Refining an antibody Fv against ATP phosphoribosyltransferase

The target, ATP phosphoribosyltransferase from Aspergillaceae (possibly a single domain), has the sequence: MSTSSAGPERYKLIFFVPLEHVEQCKEAVFATGAGCFPGGKYTKCCFQTQGQGQFLPSGGANPAIGAVGQLERVEEMKVEVMCVGRSIMLDAVRELIKAHPYEEVAYEVYRMEEV

The starting antibody Fv has these heavy and light variable domains: VH: QVQLVQSGAEVKKPGSSVKVSCKASGGNFRSYVIGWVRQAPGQGLEWVGSVYPFFDVINYARKFQGRVTITADKSSNIAYMELTSLRFEDTAVYYCARLSLPSPPPFTSQQRRVPDVWGQGTTVTVSS VL: QSALTQPPSASGSPGQSVTISCTGTYNDVGNLAFLSWYQQHAGKVPKLMIFEVSNRMSGVPDRFSGSKSGNTASLTVSGLQAEDEADYYCSSFLKGTKERVFGGGTKLTVL

Backbone model:
């Protein structure tokens, strides 16, 4: 068993955004304290990758993008930001949703293992 | 099935305030975005604002900014809309609605939610 | 007035087709990619019929169809039936915001 006090849990926030909105979303996320590494020497930290999302709308889908049976590809910027502590992670998701001009924001949150 | 049940009719004097409630049942309230729409007698639909209860993210139509407060109580699954400094022209039916979309595609932030389930409406009458 | 303009009324005889227009400007409402249509019978709550220009909600008859060309969206009701008599509203977003706007509504009369 562990008897030591551990630091706050760490989370990886991953979001997918069209290129024209990426900077405004990053600024909103960083303003919460997300992307600040322990020790405070590095802030506004993220890793971003321009990439292509894909999906195949299948039977029963009502696609807003593409058509059933046709493979669709969309250009997205994938942004990965570490959040130290659950409160910063939740604030980051909240501010991301507020900053984005669309209500349906594509994001994922992972809890990081301590290794 | 999702149902939205609103509080009963209100009669108010000019200068007062009204707080309308909207109780959601069925489905997952944490995933709902609740919008507010009003309709004055004989007139069209008018957007008031919305709340995403899980994140407490709130948006107001510019027309109502400063007079409306929209909130949600996640523990009771109730959304509220409070309108202050009431005027005669605020007489209307006030609807709440769930904002959702069927099956959004992954990896894109382009879809927007629309009112797909509506409450029964709350009539607010402002008279002296 | 609204950033979306609809004719105040439309009419047709049973079996005919009627088209209701919804027009905005790019500067006010963008390209209308997320335009939706609502039906409201007298004394009833609004019902979502069409979202994202042309996608019918489950249970909406295929005689209701949506389209757009430029800054004008259209709702077409073919094979008009008595129960189609209602008010119809288009709705979209003010450009670059989450604020919605509704058209002024079109009263559809079945003759």
């Amino acid at each position: 068993m562990s008897t030591s006090s551990a630091g706050p849990e760490r989370y990886k926030l991953i979001f997918f955004v069209p290129l024209e909105h990426v900077e405004q979303c990053k600024e909103a996320v960083f303003a919460t304290g997300a992307g600040c590494f322990p020790g405070g020497k590095y802030t506004k930290c993220c890793f971003q990758t321009q990439g292509q999302g894909q999906f195949l709308p299948s039977g029963g889908a009502n696609p807003a993008i593409g058509a059933v049976g046709q493979l669709e590809r969309v250009e997205e910027m994938k942004v990965e930001v570490m959040c130290v502590g659950r409160s910063i992670m939740l604030d980051a998701v909240r501010e991301l949703i507020k900053a984005h001009p669309y209500e349906e924001v594509a994001y994922e949150v992972y809890r990081m293992e301590e290794v | 099935q999702v149902q939205l049940v609103q509080s009963g009719a209100e009669v108010k004097k000019p200068g007062s305030s009204v707080k309308v409630s909207c109780k959601a049942s069925g489905g997952n309230f944490r995933s709902y975005v609740i919008g507010w729409v009003r309709q004055a007698p004989g007139q069209g639909l008018e957007w008031v604002g919305s709340v995403y209860p899980f994140f407490d993210v709130i948006n107001y139509a510019r027309k109502f900014q400063g007079r409306v407060t929209i909130t949600a109580d996640k523990s009771s699954n109730i959304a509220y809309m409070e309108l202050t400094s009431l005027r005669f022209e605020d007489t209307a039916v006030y609807y709440c609605a769930r904002l959702s979309l069927p099956s959004p595609p992954p990896f894109t932030s382009q879809q927007r939610r629309v009112p797909d389930v509506w409450g029964q409406g709350t009539t607010v009458t402002v008279s002296s | 007035q609204s950033a979306l303009t609809q004719p105040p009324s439309a009419s047709g005889s049973p079996g005919q087709s009627v088209t209701i227009s919804c027009t905005g400007t790019y500067n006010d409402v963008g390209n209308l990619a997320f335009l939706s249509w609502y039906q409201q019978h007298a004394g009833k709550v609004p019902k979502l019929m069409i979202f994202e220009v042309s996608n019918r909600m489950s249970g909406v008859p295929d005689r209701f169809s949506g389209s757009k060309s430029g800054n004008t969206a259209s709702l077409t009701v073919s094979g008009l039936q008595a129960e189609d008599e209602a008010d119809y509203y288009c709705s979209s977003f003010l450009k670059g915001t989450k604020e919605r706007v509704f058209g002024g509504g079109t009263k559809l009369t079945v003759l």

Numbering is sequential along each chain. The target site includes a helix bearing Val93, Arg94, Ile97 and Lys98, followed by a loop with His100, Pro101, Tyr102, Glu103 and Glu104. It extends to strand residues Phe16, Phe55 and Glu76 and a loop around Ala64. Heavy CDR-H2 lies against the helix, CDR-H3 reaches the strands and Tyr102, and the light chain meets both loops. All structures and outcomes here are unverified predictions from a model, not measurements.

The first mutant combines heavy P102F and Q110R in CDR-H3. Heavy Pro102 has no lasting target contact, while Gln110 rests on target Tyr102. Judged against the starting design, the pair confers essentially no change in predicted binding. The new phenylalanine only grazes target Asn62. The arginine packs on target Pro18 and Tyr102, hydrogen bonds to the Glu75 backbone and forms a salt bridge with Glu76, so added contacts need not bring a gain. Neither replacement is kept.

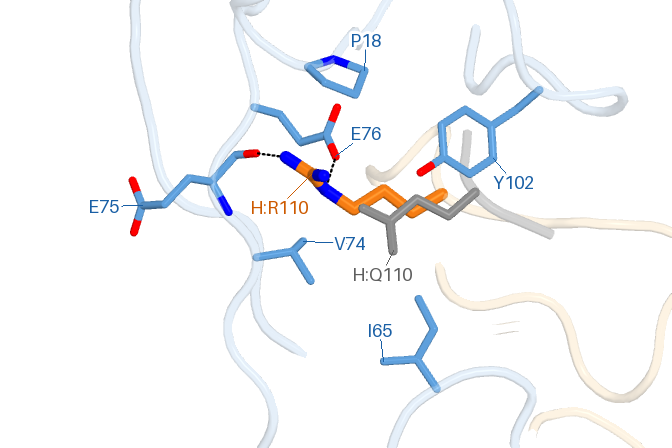
Heavy Q110R near target Pro18, Glu75, Glu76 and Tyr102, with the old side chain gray, the new one orange and target residues blue. Here and below, any dashes link polar atoms that lie close in one sampled model; the description keeps to bonds found in a majority of the models.

Heavy Q111F replaces a glutamine that brushes target Tyr102, Glu103 and Glu104. With it in place, the binder is predicted roughly to match the best design so far. The ring settles on target Ala64, which probably offers too little surface to matter, and the glutamine stays.

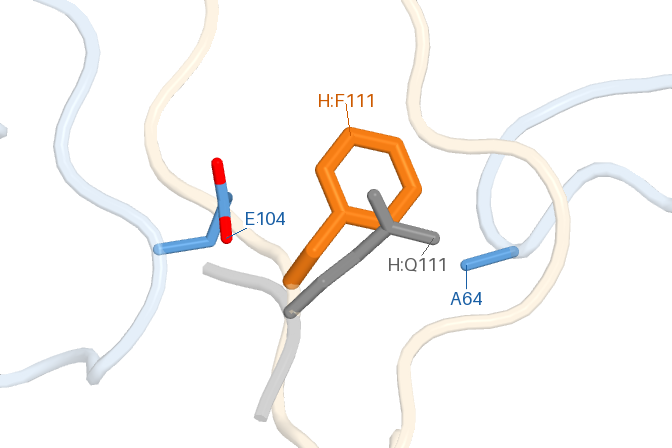
Heavy Q111F with target Ala64 and Glu104.

Heavy F107V and R113K alter a ring that packs on target Phe16 and an arginine paired with target Glu104. The modelled interaction is largely unaffected. Valine makes only glancing contact with target Gln54 and Ala106, while lysine preserves the salt bridge and packs against Glu104, perhaps offsetting the lost ring. Neither is adopted.

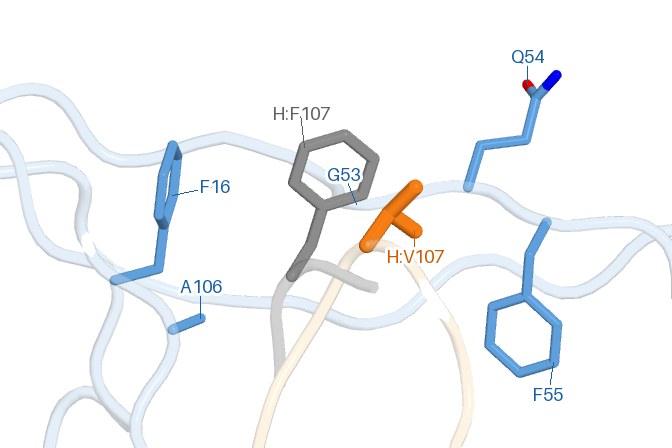
Heavy F107V with target Phe16, Gln54 and Ala106.

Light K98R and R100K exchange the basic residues of CDR-L3. Light Lys98 hydrogen bonds to the backbone of target Ile97, Lys98 and His100 and packs on Glu103, with which light Arg100 forms a salt bridge. Against the best design so far, the exchange confers diminished predicted binding, and it is discarded. The model finds no reliable placement for this mutant. Charge is conserved, so shape probably matters: a compact ammonium group may suit the carbonyls at the helix end better than a broad guanidinium, though either replacement could be responsible.

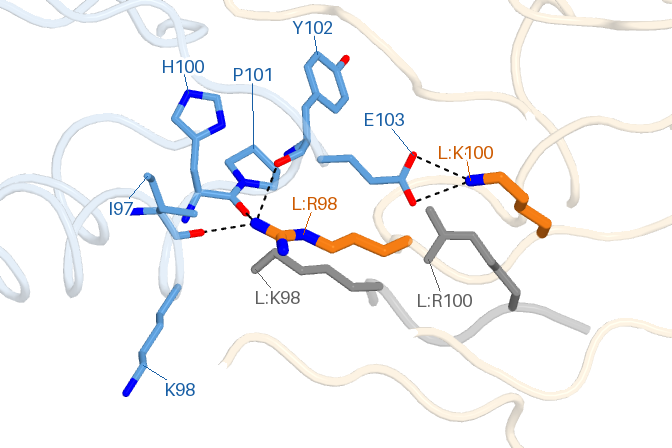
Light K98R and R100K beside target Ile97, Lys98, His100 and Glu103.

Heavy S109W comes with light E52I. The serine hydrogen bonds to the backbone of target Phe16, and the CDR-L2 glutamate lies against target Ala64. This binder is predicted to underperform the best design so far and is dropped. Its position on the target is uncertain. Tryptophan may crowd the serine's niche, but the light replacement could also contribute.

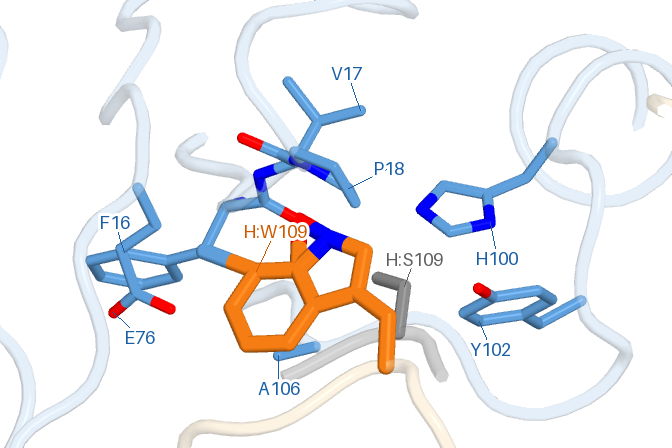
Heavy S109W among target Phe16, Pro18, His100 and Tyr102.

Heavy S109Q changes the same hydrogen-bonding serine on its own. The predicted interaction suffers, again without a dependable bound structure, and serine is retained. Since glutamine can also hydrogen bond, its extra length is the likelier problem.

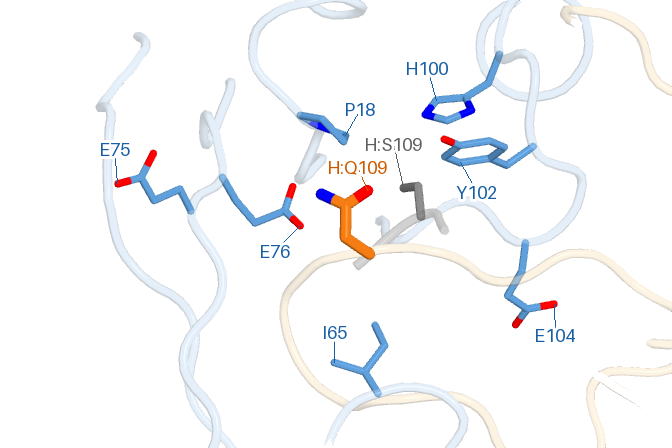
Heavy S109Q, laid onto the earlier design's pose, near target Pro18, Glu76, His100 and Tyr102.

Heavy S50P replaces a CDR-H2 serine that scarcely reaches target Glu103. Judged against the best design so far, it confers weaker predicted binding and is set aside. No trustworthy complex emerges. So faint a contact explains little; proline, which lacks an amide hydrogen, may instead disturb the antibody's own backbone.

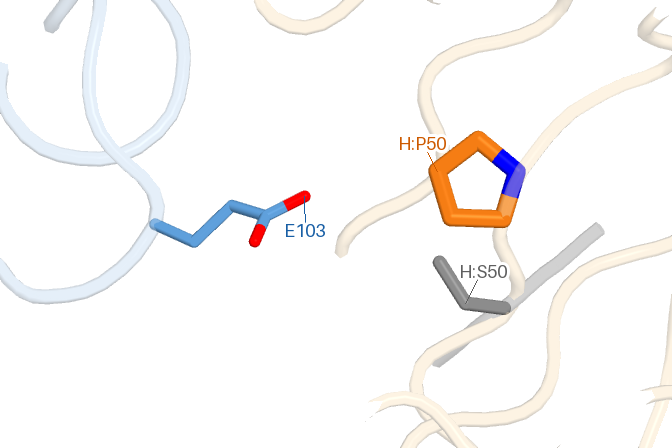
Heavy S50P with target Glu103.

Heavy R112W is paired with light T97Y. The arginine packs on target Tyr102 and hydrogen bonds to the Pro101 backbone, while the threonine just skims Pro101. With both in place, the binder is predicted to outperform the best design so far, and both are carried forward. Tryptophan gives up the hydrogen bond but lies against target Tyr102 and Glu103, whereas the new tyrosine finds no persistent contact. Heavy Ser109 gains packing on target Pro18, and light Lys98 loses it on Glu103. A broad ring against Tyr102 is a plausible source of the gain, although neither replacement is tested alone.

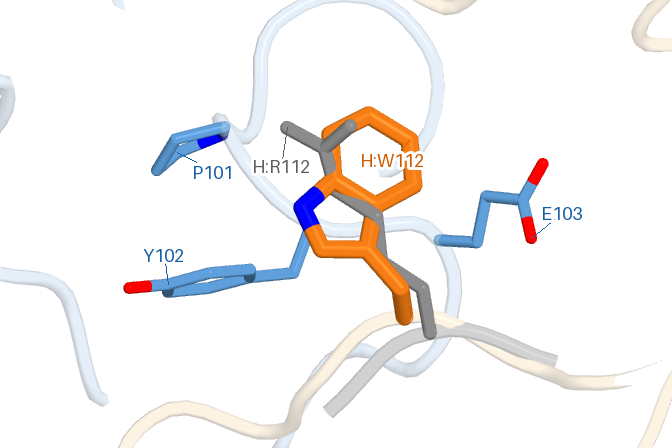
Heavy R112W with target Pro101, Tyr102 and Glu103.

Heavy S50K and light F34L change the serine at the fringe of target Glu103 and a CDR-L1 ring now resting on target Tyr102. The modelled interaction suffers, so both are rejected. Lysine forms a salt bridge with Glu103, but leucine loses hold of the target, and heavy Ser109 shifts from target Pro18 and Glu76 toward Phe16, His100 and Ala106. The lost aromatic packing may outweigh the new charge pair, or heavy position 50 may tolerate neither lysine nor proline.

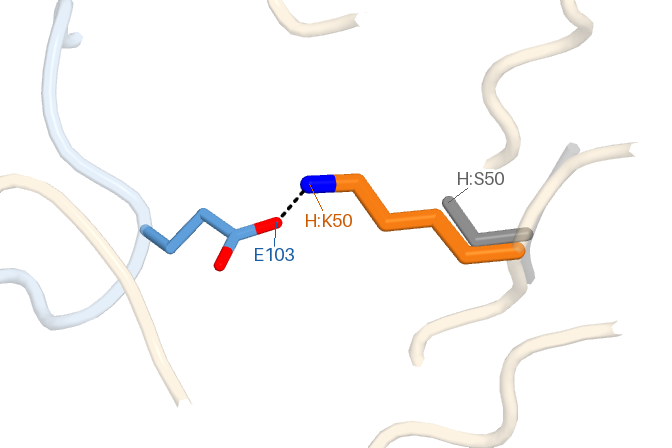
Heavy S50K with target Glu103.

Heavy P105E replaces a CDR-H3 proline that sits on target Phe55. Relative to the best design so far, it confers no appreciable change in predicted binding and is not kept. Glutamate leaves Phe55, packs on target Pro63 and Ala64, and hydrogen bonds to the backbone of Ala64 and Ile65. Heavy Ser103 also engages target Asn62. These gains may merely balance the lost nonpolar contact.

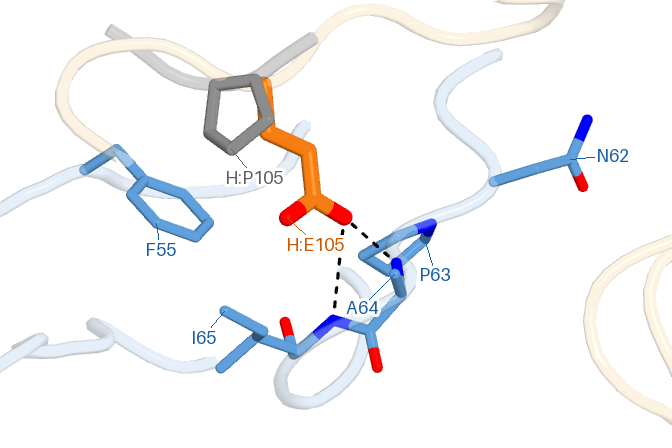
Heavy P105E with target Phe55, Pro63, Ala64 and Ile65.

Heavy S109F comes with heavy R113Y. Here the serine packs on target Val17 and Pro18 and hydrogen bonds to Glu76. The arginine lies along target Glu103 and Glu104, bonding to the backbone of the former and pairing with the charge of the latter. This mutant is predicted to underperform the best design so far by a wide margin and is abandoned. It cannot be placed with confidence. Bulk at position 109 and loss of the salt bridge probably both hurt, in unknown shares.

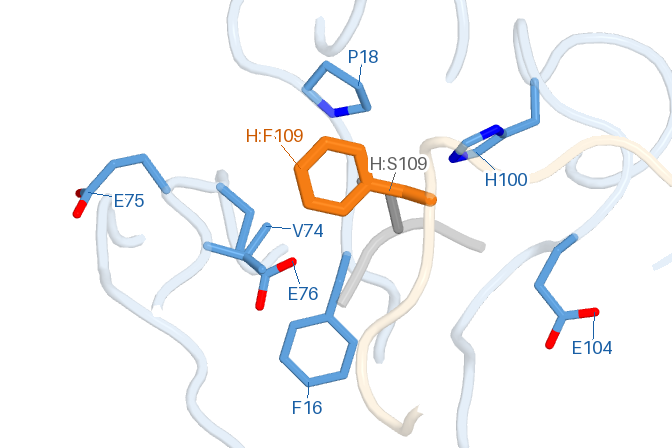
Heavy S109F among target Phe16, Pro18, Glu76 and His100.

Heavy P105I returns to the proline on target Phe55. The predicted interaction benefits, and this mutant becomes the best design so far. Isoleucine keeps the Phe55 contact and adds target Ile65. Nearby, heavy Phe107 gains target Gly53 and Gln54, and heavy Ser109 trades Pro18 and Glu76 for a hydrogen bond to target His100. Unlike glutamate, isoleucine extends the nonpolar contact while keeping what proline had, which likely explains the improvement.

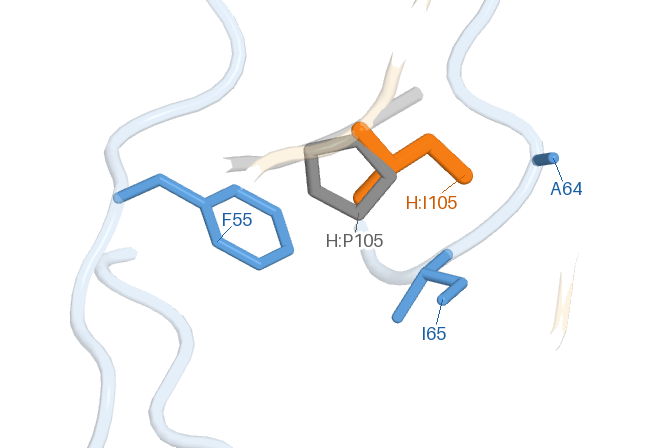
Heavy P105I with target Phe55, Ala64 and Ile65.

Heavy F54Y is combined with light K98I. The CDR-H2 phenylalanine lightly touches target Leu90. The lysine bonds to the backbone at the helix end and now lies along target Pro101, Tyr102 and Glu103. Judged against the best design so far, the pair confers greatly diminished predicted binding and is discarded. The model gives no convincing complex. Isoleucine's side chain cannot donate hydrogen bonds, making it the stronger suspect, though the tyrosine's effect is not isolated.

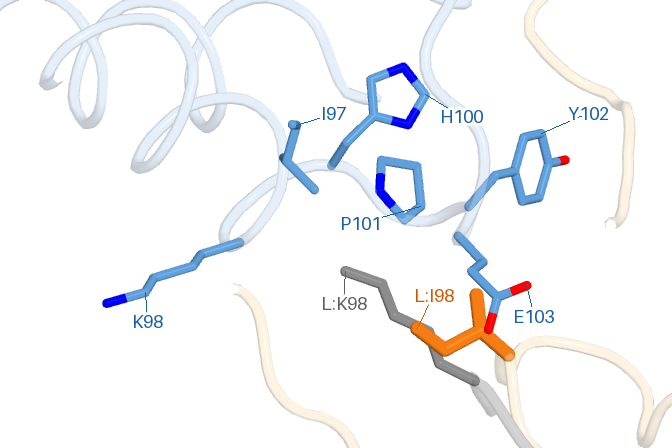
Light K98I, laid onto the earlier design's pose, beside target Ile97, Lys98, His100 and Tyr102.

Heavy F107H alters the ring lying on target Phe16, Gly53 and Gln54. With histidine in place, the binder is expected to underperform the best design so far, so phenylalanine remains. Histidine keeps Phe16 and hydrogen bonds to target Glu108 but loses Gly53 and Gln54. Heavy Pro106 also leaves target Phe55, and heavy Ser109 loses its bonds to target His100 and Glu104. Since valine was tolerated in an earlier pair, polarity seems a likelier cause than size.

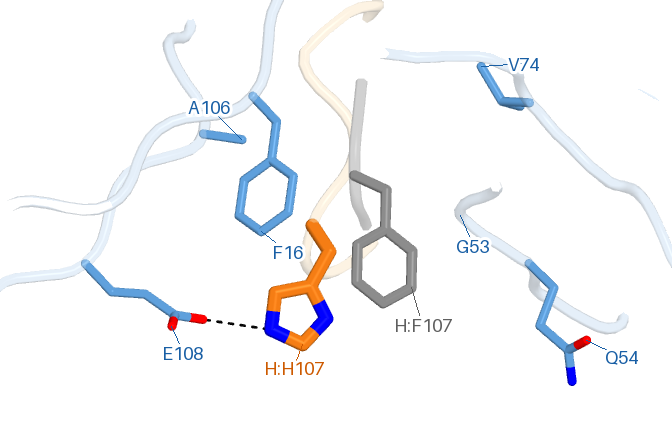
Heavy F107H with target Phe16, Gly53, Gln54 and Glu108.

Heavy Y52R and Q110K replace a CDR-H2 tyrosine packed on target Ile97 and the glutamine on target Tyr102. The modelled interaction benefits, and both replacements are kept. Arginine leaves Ile97 to form a salt bridge with target Glu104, while lysine continues to pack on Tyr102. The added positive charge probably suits this acidic loop. Because arginine at position 110 brought no gain in an earlier pair, Arg52 is the more appealing explanation, but it is not tested alone.

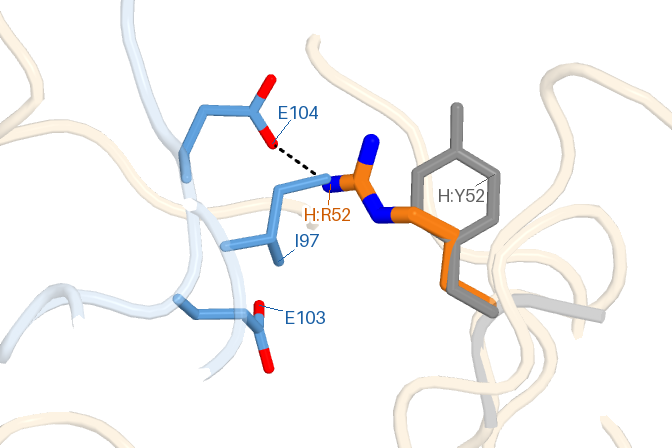
Heavy Y52R with target Ile97, Glu103 and Glu104.

This mutant is the best overall, carrying heavy Y52R, P105I, Q110K and R112W with light T97Y. It is predicted to bind far better than the starting design, with moderate confidence in the modelled interface.

Its sequence is: VH: QVQLVQSGAEVKKPGSSVKVSCKASGGNFRSYVIGWVRQAPGQGLEWVGSVRPFFDVINYARKFQGRVTITADKSSNIAYMELTSLRFEDTAVYYCARLSLPSPIPFTSKQWRVPDVWGQGTTVTVSS VL: QSALTQPPSASGSPGQSVTISCTGTYNDVGNLAFLSWYQQHAGKVPKLMIFEVSNRMSGVPDRFSGSKSGNTASLTVSGLQAEDEADYYCSSFLKGYKERVFGGGTKLTVL

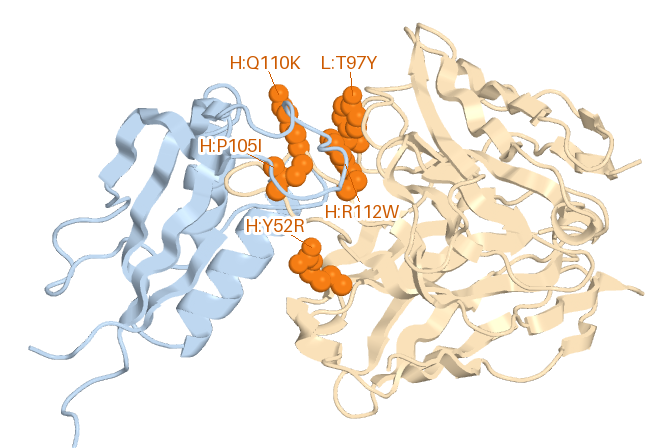
The whole final complex, with the target pale blue, the binder pale orange and side chains that differ from the start as orange spheres.

The predictions favor nonpolar side chains over the target's helix and strands. Heavy Phe54, Phe55 and Val57 cover the helix, while heavy Ile105, Pro106 and Phe107 cover target Phe55, Ile65 and Phe16. Target Tyr102 appears to welcome aromatic neighbors, with heavy Trp112 and, in the final model, light Tyr97 against it. The acidic residues beside it favor positive partners: heavy Arg52 and Arg113 for target Glu104, and light Arg100 for target Glu103.

The predictions also favor keeping a small hydrogen-bonding serine at heavy 109 and a lysine at light 98 to meet the backbone at the helix end. They argue against enlarging heavy 109, putting proline at heavy 50 or histidine at heavy 107, and giving up nonpolar packing merely to add a hydrogen bond or salt bridge.